Designing a minibinder against a Thermoanaerobacter PIN domain

The target was a PIN domain from Thermoanaerobacter.

Target sequence: MKKIYLDTSVISFLEAHDAPDKMEITRKWWNKGRLYSQIYISELTLREIQNCPEPKRSKLLKELSSINFGYIKINKAIKSLAEHYVSQNIIPVKYKDDALHIAIATLSNCDIILSWNFKHMVKLKTIREVNNINRQLGYKTINIMAPSELIEKEGSD

Starting minibinder sequence: QLDELWKKFNLVLDIDDDEEFDKYFKKFEKWMKEEGFDPETTKFFLKVAKMYQKWKKKNPKFFSENYKDDYKKKKKQ

Co-folded model of the target and the binder:
Amino acid sequence: MKKIYLDTSVISFLEAHDAPDKMEITRKWWNKGRLYSQIYISELTLREIQNCPEPKRSKLLKELSSINFGYIKINKAIKSLAEHYVSQNIIPVKYKDDALHIAIATLSNCDIILSWNFKHMVKLKTIREVNNINRQLGYKTINIMAPSELIEKEGSD
Amino acid sequence: QLDELWKKFNLVLDIDDDEEFDKYFKKFEKWMKEEGFDPETTKFFLKVAKMYQKWKKKNPKFFSENYKDDYKKKKKQ
């Protein structure tokens, strides 16, 4: 069973009425494809949800309350790896939380990061460079993909 | 104030003993209500604490072994 780490954007798009196409795809995966995977979120995920305004925040917390997930606390090793991704210019320092999501999933041995963040995470260059570093350090490689890509892989054989 | 939420939440999450967990879980719930956190937020943090306690028992290797390797500055450029 695949271990899937959720970037906050996947959860946020369950209630993204300003982006109905992504919301529909996200809800489709959430209600069906999700059931075939072990789901992980982190301390960073919760902090980002807490920053959402009402009524969205309550709706997202309710959605998460309805499922089972593993919860990852951020430790020193995670912070150090994220800082390394930033220092290698993979992710700009302004977006260090995106690097932190990747480090969390990597050190927790997740197979997949699911994200709508095409700017910094679901990006071929980011995936290649992160995995070069992960291999050099002896960590498992990580796949980063959007919900639409995961549905296509799982939908029809 | 948010720092105190995260500090108290993390303390509850670190408790392995069931009796001690139940004690501090109740204190955490009371504290959240007294601090004026809305019911949905309170319910969520309490649910996460219970799920995490249960999950730790099923997955002891995950919590001790996934954080073994510290990133070392020994790598020279």

All structures described here were modeled, and the effects on binding are estimates that have not been tested by experiment.

In round 1, L13F+F44L made no appreciable difference in the prediction. Phe13, on the binder's first helix, lay against the target's Tyr71 and Lys73 just as leucine had. On the third helix, Leu44 kept the hydrophobic contacts with target Leu61, Leu64 and Phe69 but no longer reached Leu46. Both positions remained nonpolar, which may explain the tolerance. The starting sequence stayed as the working design.

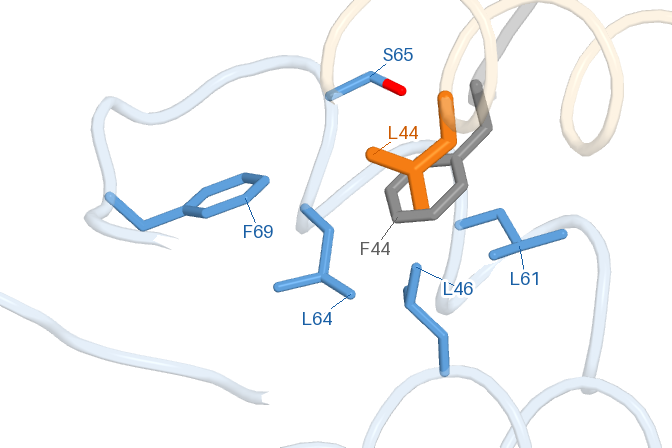
F44L beside target Leu46, Leu61, Leu64, Ser65 and Phe69, with the old side chain in gray, the new one in orange and target residues in blue. Dashes in these pictures mark polar contacts in a single prediction; the discussion ignores those that don't recur across predictions.

Round 2 tested Y71S, which came out level with the working design in silico. The binder's Tyr71, on its fifth helix, had rested on target Ser80 and His84, whereas serine made no lasting contact. Binder Asn66 and Tyr67 also lost hydrogen bonds to the target, so this end of the interface appeared to contribute little.

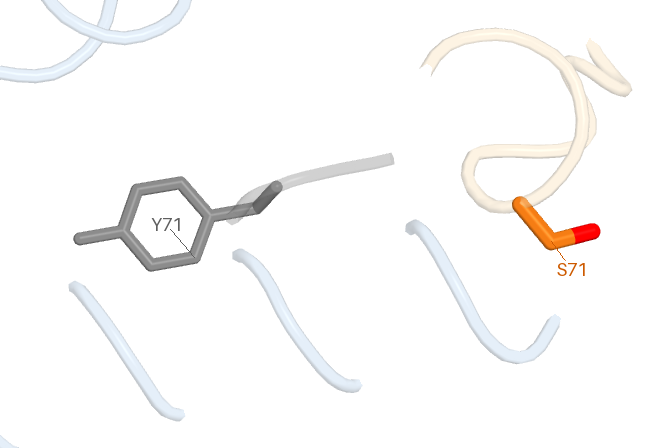
Y71S, with the old binder superimposed on the new pose and no target residue near enough to show.

D69I, in round 3, was predicted neither to help nor to hurt. Asp69, also on the fifth helix, had only grazed target Ala77, and isoleucine settled against Tyr139 instead. The new nonpolar contact brought no evident gain and was not kept.

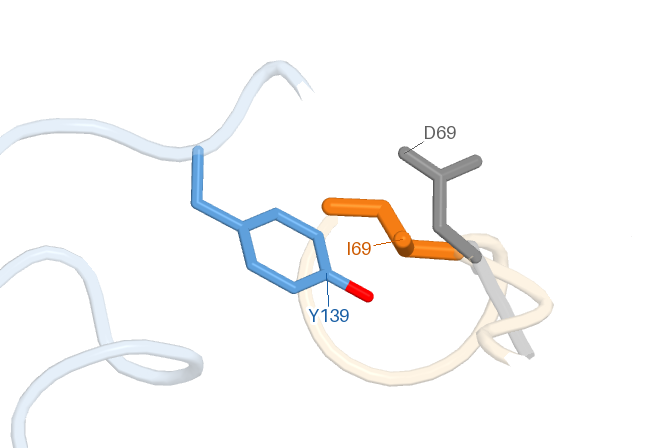
D69I beside target Tyr139.

Round 4 introduced F63M+Y67N, and the prediction was essentially unchanged. On the binder's fourth helix, Tyr67 had hydrogen-bonded to the backbone of target Lys73 and touched Asn75 and Ile78, while Phe63 had just brushed target Tyr71. Neither replacement held a contact. The binder shifted, gaining a salt bridge from its Glu40 to target Arg57 but also bringing that glutamate near the like-charged Glu54, so gains and losses may have offset each other.

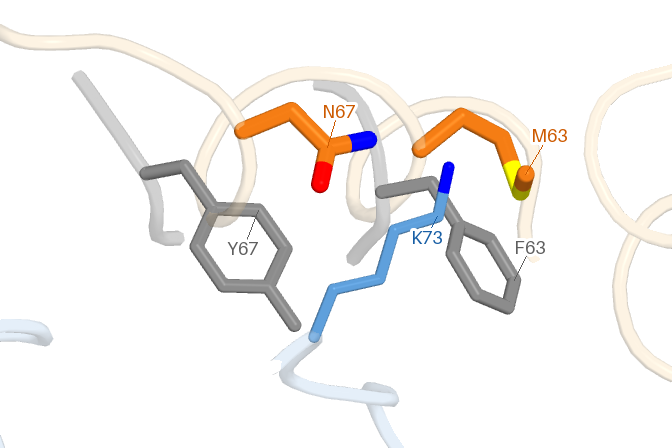
F63M+Y67N near target Lys73, with the old binder superimposed on the new pose.

In round 5, Y67L+Y71F performed on a par with the working design in silico. Binder Leu67, lacking a hydroxyl group, gave up the backbone hydrogen bond and only skimmed target Asn75. Binder Phe71 stayed on target Ser80 and exchanged His84 for Leu81 and Leu137. Again, contacts made by the later helices seemed easy to trade.

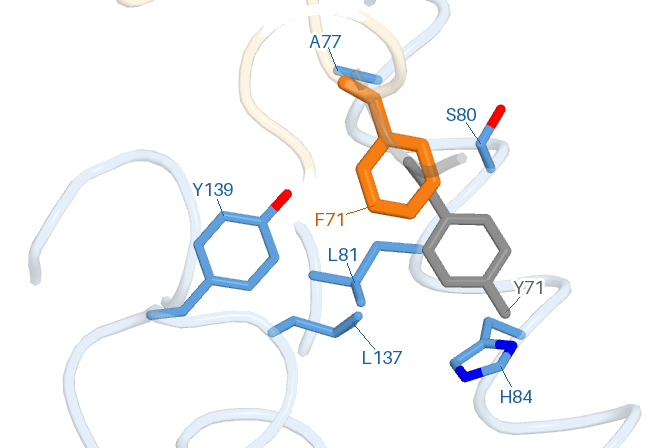
Y71F among target Ala77, Ser80, Leu81, His84, Leu137 and Tyr139.

W6D+V48F, in round 6, was predicted to destabilize the complex severely, and no reliable binding pose emerged. Binder Trp6 had covered Glu43, Leu46 and Arg47 on a target helix, and Val48 had fitted against target Phe69 and Tyr71. Aspartate would remove a broad nonpolar surface and put a negative charge near Glu43, while phenylalanine might crowd the space that valine filled. Either could have been responsible.

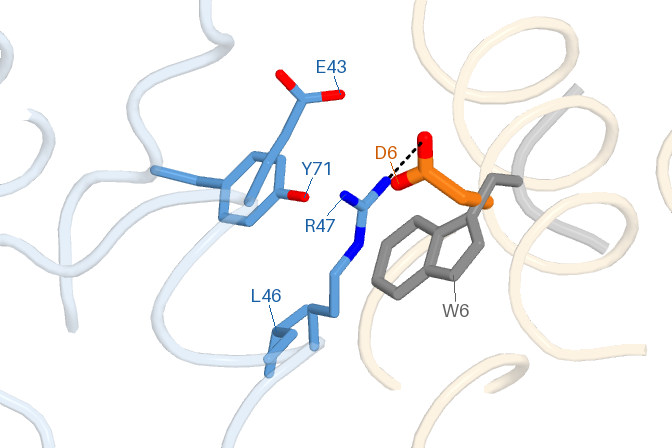
W6D beside target Glu43, Leu46, Arg47 and Tyr71.

In round 7, L2N+W6F outperformed the working design by a wide margin in silico. Binder Leu2 had made no persistent contact, but asparagine hydrogen-bonded to target Asn51. Phe6 retained the contacts of tryptophan with target Glu43, Leu46 and Arg47 and added Gln50. The pose shifted, with binder Asp3 forming a salt bridge to target Arg47 and binder Phe45 reaching Leu46. A smaller ring and a polar partner for Asn51 may have seated the first helix better, although their contributions could not be separated. Both mutations entered the working design.

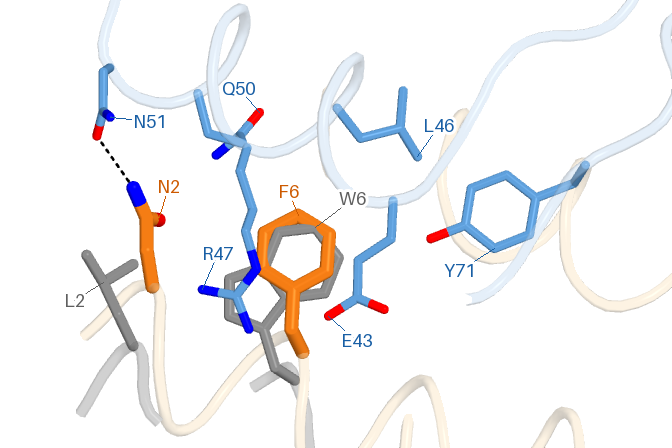
L2N+W6F beside target Glu43, Leu46, Arg47, Gln50, Asn51 and Tyr71.

Round 8 tried K47L+Y52W, which fell far behind in the prediction and yielded no dependable pose. On the binder's third helix, Lys47 had hydrogen-bonded to the backbone of target Ser65, a bond that a leucine side chain cannot make. Binder Tyr52 had lain against target Tyr71 and Lys73, where the larger tryptophan may not have fitted.

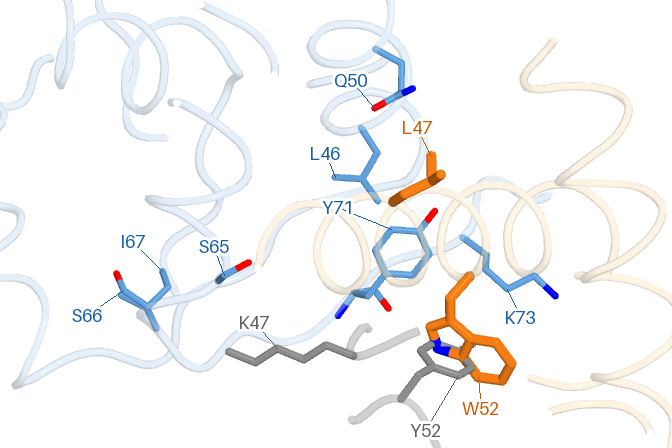
K47L+Y52W superimposed on the earlier pose, near target Leu46, Gln50, Ser65, Ile67, Tyr71 and Lys73.

F44S, in round 9, was expected to hurt binding greatly, and the binder could no longer be placed with confidence. Its Phe44 had occupied the patch formed by target Leu46, Leu61, Leu64 and Phe69. Serine is small and polar and would cover that patch poorly. As the only mutation, it gave direct evidence that this position mattered to the modeled complex.

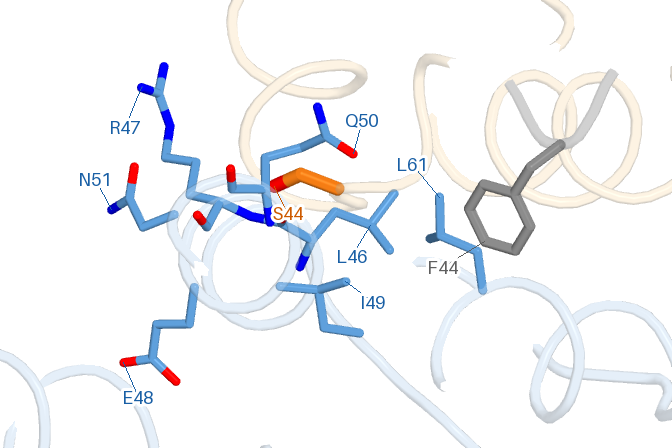
F44S superimposed on the earlier pose, near target Leu46, Arg47, Gln50 and Leu61.

In round 10, L5Q+F9Q underperformed badly in silico, again without a credible pose. Binder Leu5 had leaned on target Gln50, and Phe9 on the ring of target Tyr71. The glutamines made this face of the first helix more polar, probably weakening its packing against the target or within the binder.

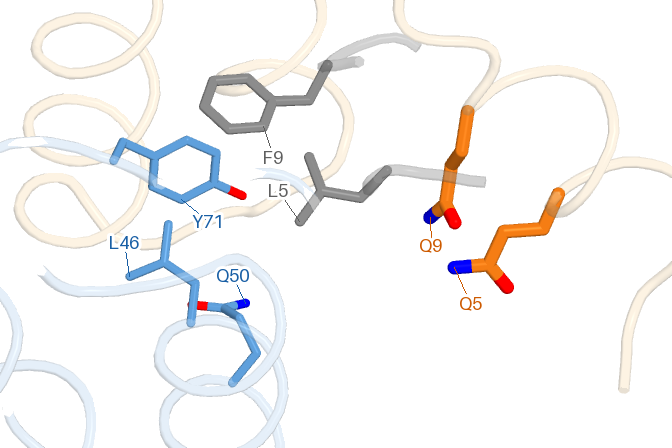
L5Q+F9Q superimposed on the earlier pose, near target Leu46, Gln50 and Tyr71.

Round 11 brought N10A+M51P, which was predicted to be strongly destabilizing to the complex. Binder Asn10 had rested against target Lys73, which alanine hardly reached. Binder Met51 had contacted target Phe69, and proline lost that contact as the pose moved. Proline also lacks the backbone hydrogen needed for helical bonding and may have distorted the third helix, though it was not tested alone.

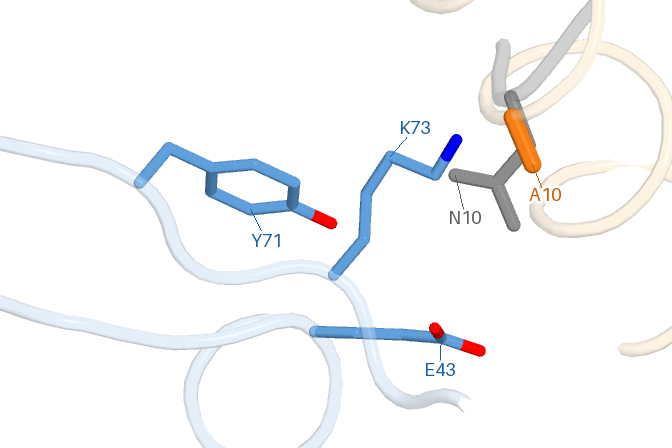
N10A beside target Glu43, Tyr71 and Lys73.

With F44K+F45M, round 12 came out far behind in the prediction. Binder Lys44 lost target Leu46, Leu64 and Phe69 and lay instead along Leu61 and the positively charged Lys62. Binder Phe45 had packed against target Leu46 and Gln50, but methionine made only glancing contacts. The binder moved and lost its hydrogen bond to target Ser65. A charge at the hydrophobic patch and the loss of the neighboring ring were both plausible causes.

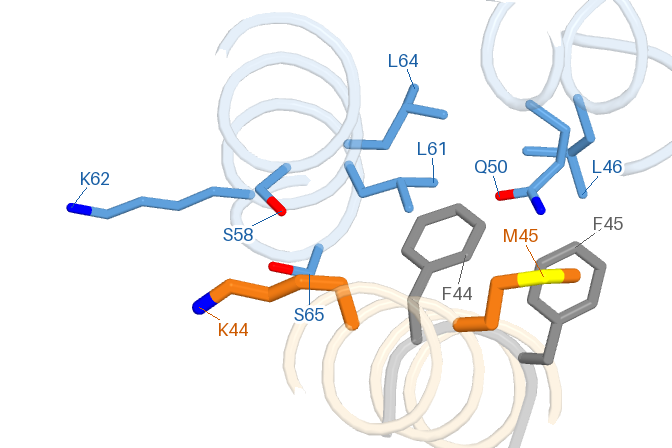
F44K+F45M among target Leu46, Gln50, Leu61, Lys62, Leu64 and Ser65.

In round 13, F44W+K47R was expected to weaken binding sharply. Binder Trp44 touched the same target residues as phenylalanine, but Arg47 lost the hydrogen bond that lysine had made to the backbone of target Ser65. Elsewhere, binder Phe6 parted from target Gln50, and Phe45 from Leu46. The bulkier side chains may have disturbed the surrounding fit, even though each preserved the general chemistry of its position.

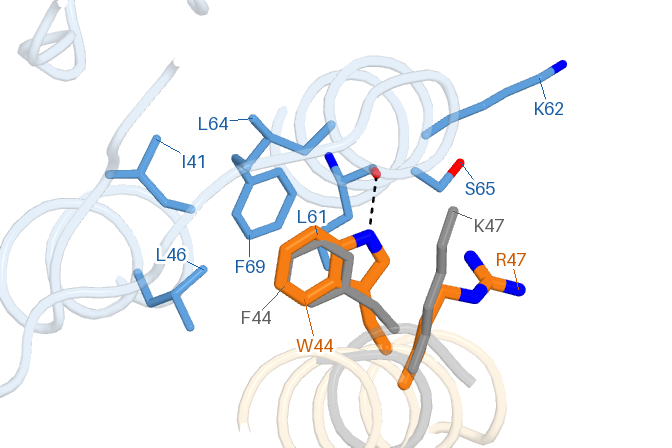
F44W+K47R among target Ile41, Leu46, Leu61, Lys62, Leu64, Ser65 and Phe69.

F44V, in round 14, left the predicted stability of the complex about the same. Of the target residues that phenylalanine had covered, valine reached only Leu61, while binder Lys47 gained a hydrogen bond to the backbone of target Ile67. Since valine was tolerated and serine was not, nonpolar character appeared more important here than filling the entire patch. The working design kept Phe44.

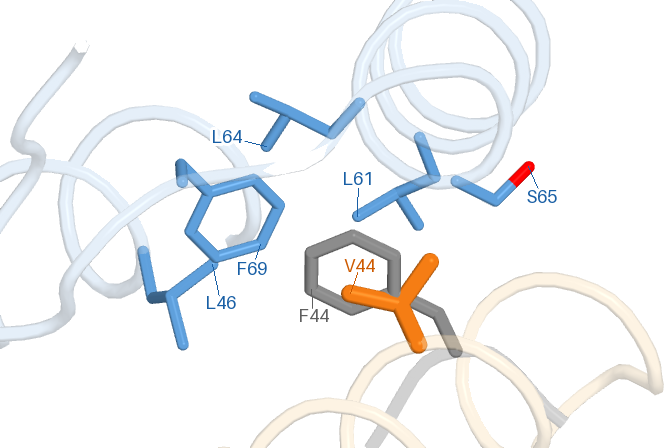
F44V beside target Leu46, Leu61, Leu64, Ser65 and Phe69.

Round 15 tested L11E+K61A, with a neutral result in silico. These positions, on the binder's first and fourth helices, had no sustained contact with the target before or after mutation, which probably explains why their changes in charge mattered so little.

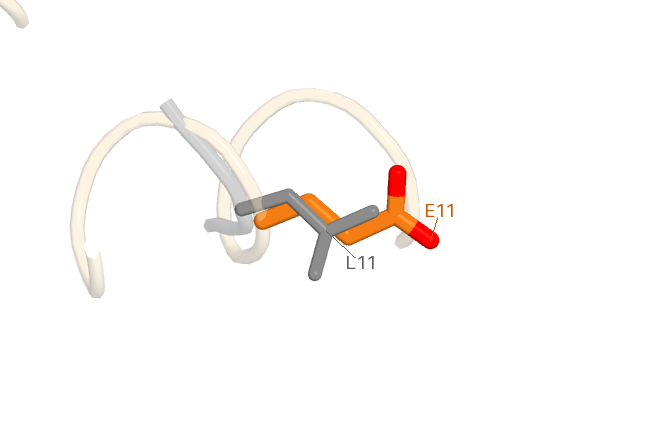
L11E, with no target residue near enough to show.

In round 16, F9N+L13A was predicted to hurt binding severely and gave no trustworthy pose. Binder Phe9 and Leu13, a helical turn apart, had both pressed on target Tyr71, with Leu13 also meeting Lys73. Asparagine and alanine offered much less nonpolar surface. Together with round 10, this suggested that the target's tyrosine needed hydrophobic cover, although Phe9 was never changed alone.

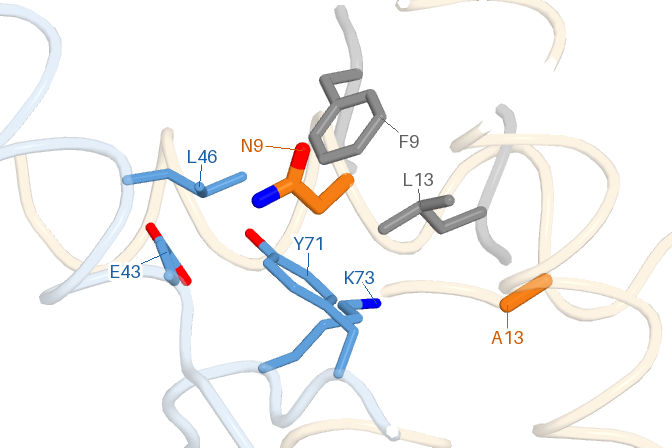
F9N+L13A superimposed on the earlier pose, near target Glu43, Leu46, Tyr71 and Lys73.

F63Y, in round 17, came out ahead in the prediction. Neither phenylalanine nor tyrosine at this position on the binder's fourth helix held a contact with the target, so the effect seemed indirect. The pose shifted, and hydrogen bonds formed from binder Asn2 to the backbone of target Gln50, from the backbone of binder Asn66 to target Asn75, and from binder Tyr67 to the backbone of target Lys73. The contacts did not reveal how the added hydroxyl brought this about. F63Y joined the working design.

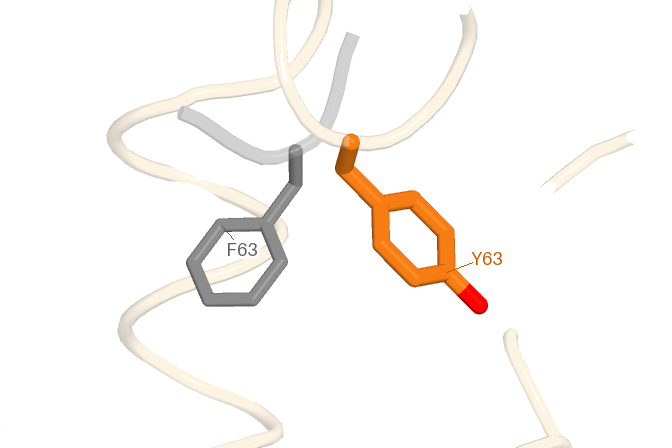
F63Y, with no target residue near enough to show.

Round 18 examined F44L alone, and it ran about even with the working design in silico. As in round 1, leucine retained target Leu61, Leu64 and Phe69 while giving up Leu46. Binder Lys47 gained a hydrogen bond to the backbone of target Ile67, and Asn2 lost its bond to the backbone of target Gln50. Leucine appeared an adequate substitute but was not adopted.

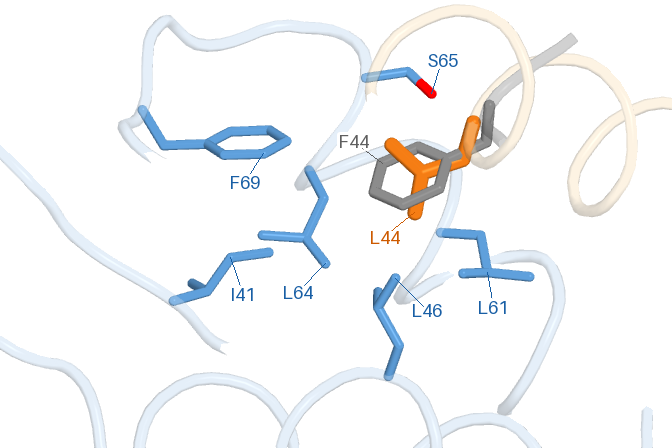
F44L beside target Ile41, Leu46, Leu61, Leu64, Ser65 and Phe69.

In round 19, F6A+N66T underperformed the working design heavily in silico. Binder Ala6 lost all the contacts that phenylalanine had made with target Glu43, Leu46, Arg47 and Gln50. Binder Thr66 preserved the hydrogen bond to target Asn75, which came from the binder's backbone and did not require asparagine. Loss of the ring was therefore the likelier cause, though the pairing left this unproven.

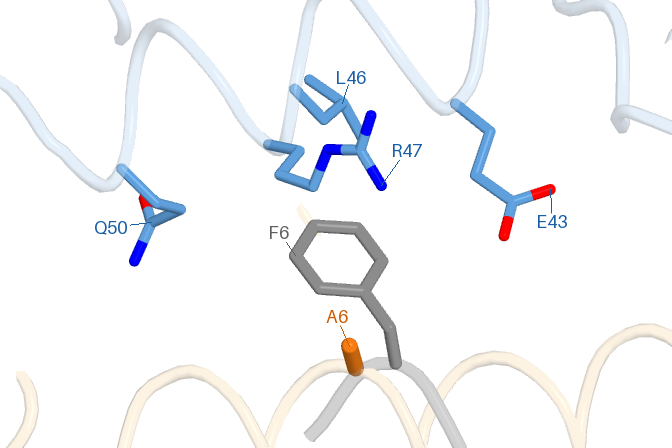
F6A beside target Glu43, Leu46, Arg47 and Gln50.

The best design overall carried L2N+W6F+F63Y. It far outperformed the starting design in silico, and its interface was predicted with confidence.

Final minibinder sequence: QNDELFKKFNLVLDIDDDEEFDKYFKKFEKWMKEEGFDPETTKFFLKVAKMYQKWKKKNPKFYSENYKDDYKKKKKQ

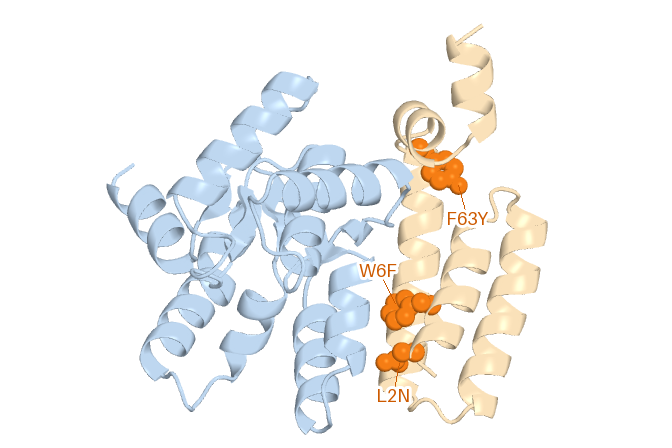
The final complex, with the target in pale blue, the binder in pale orange and the side chains that differ from the start as orange spheres.

The predictions favored an interface carried by the binder's first and third helices. On the first, they favored an aromatic ring at position 6 against target Glu43, Leu46, Arg47 and Gln50, best of all phenylalanine accompanied by Asn2 bonding to target Asn51. Substantial nonpolar side chains at binder positions 5, 9 and 13 suited target Gln50, Tyr71 and Lys73. On the third helix, position 44 called for a nonpolar residue facing the patch around target Leu61, with phenylalanine, leucine and valine all acceptable. The best design also retained Phe45, Val48, Met51 and Tyr52 for packing and Lys47 for its bond to the backbone of target Ser65, although these were only ever changed in pairs of mutations. Tyrosine was preferred at binder position 63, apparently indirectly, while positions 67, 69 and 71 were permissive when tested in the starting design.

The predictions disfavored serine at binder position 44 most clearly. Paired mutations also argued against a charge at position 6 or 44, small or polar residues on the first helix's nonpolar face, proline within the third helix, replacement of Lys47, and extra bulk at positions 44, 48 and 52.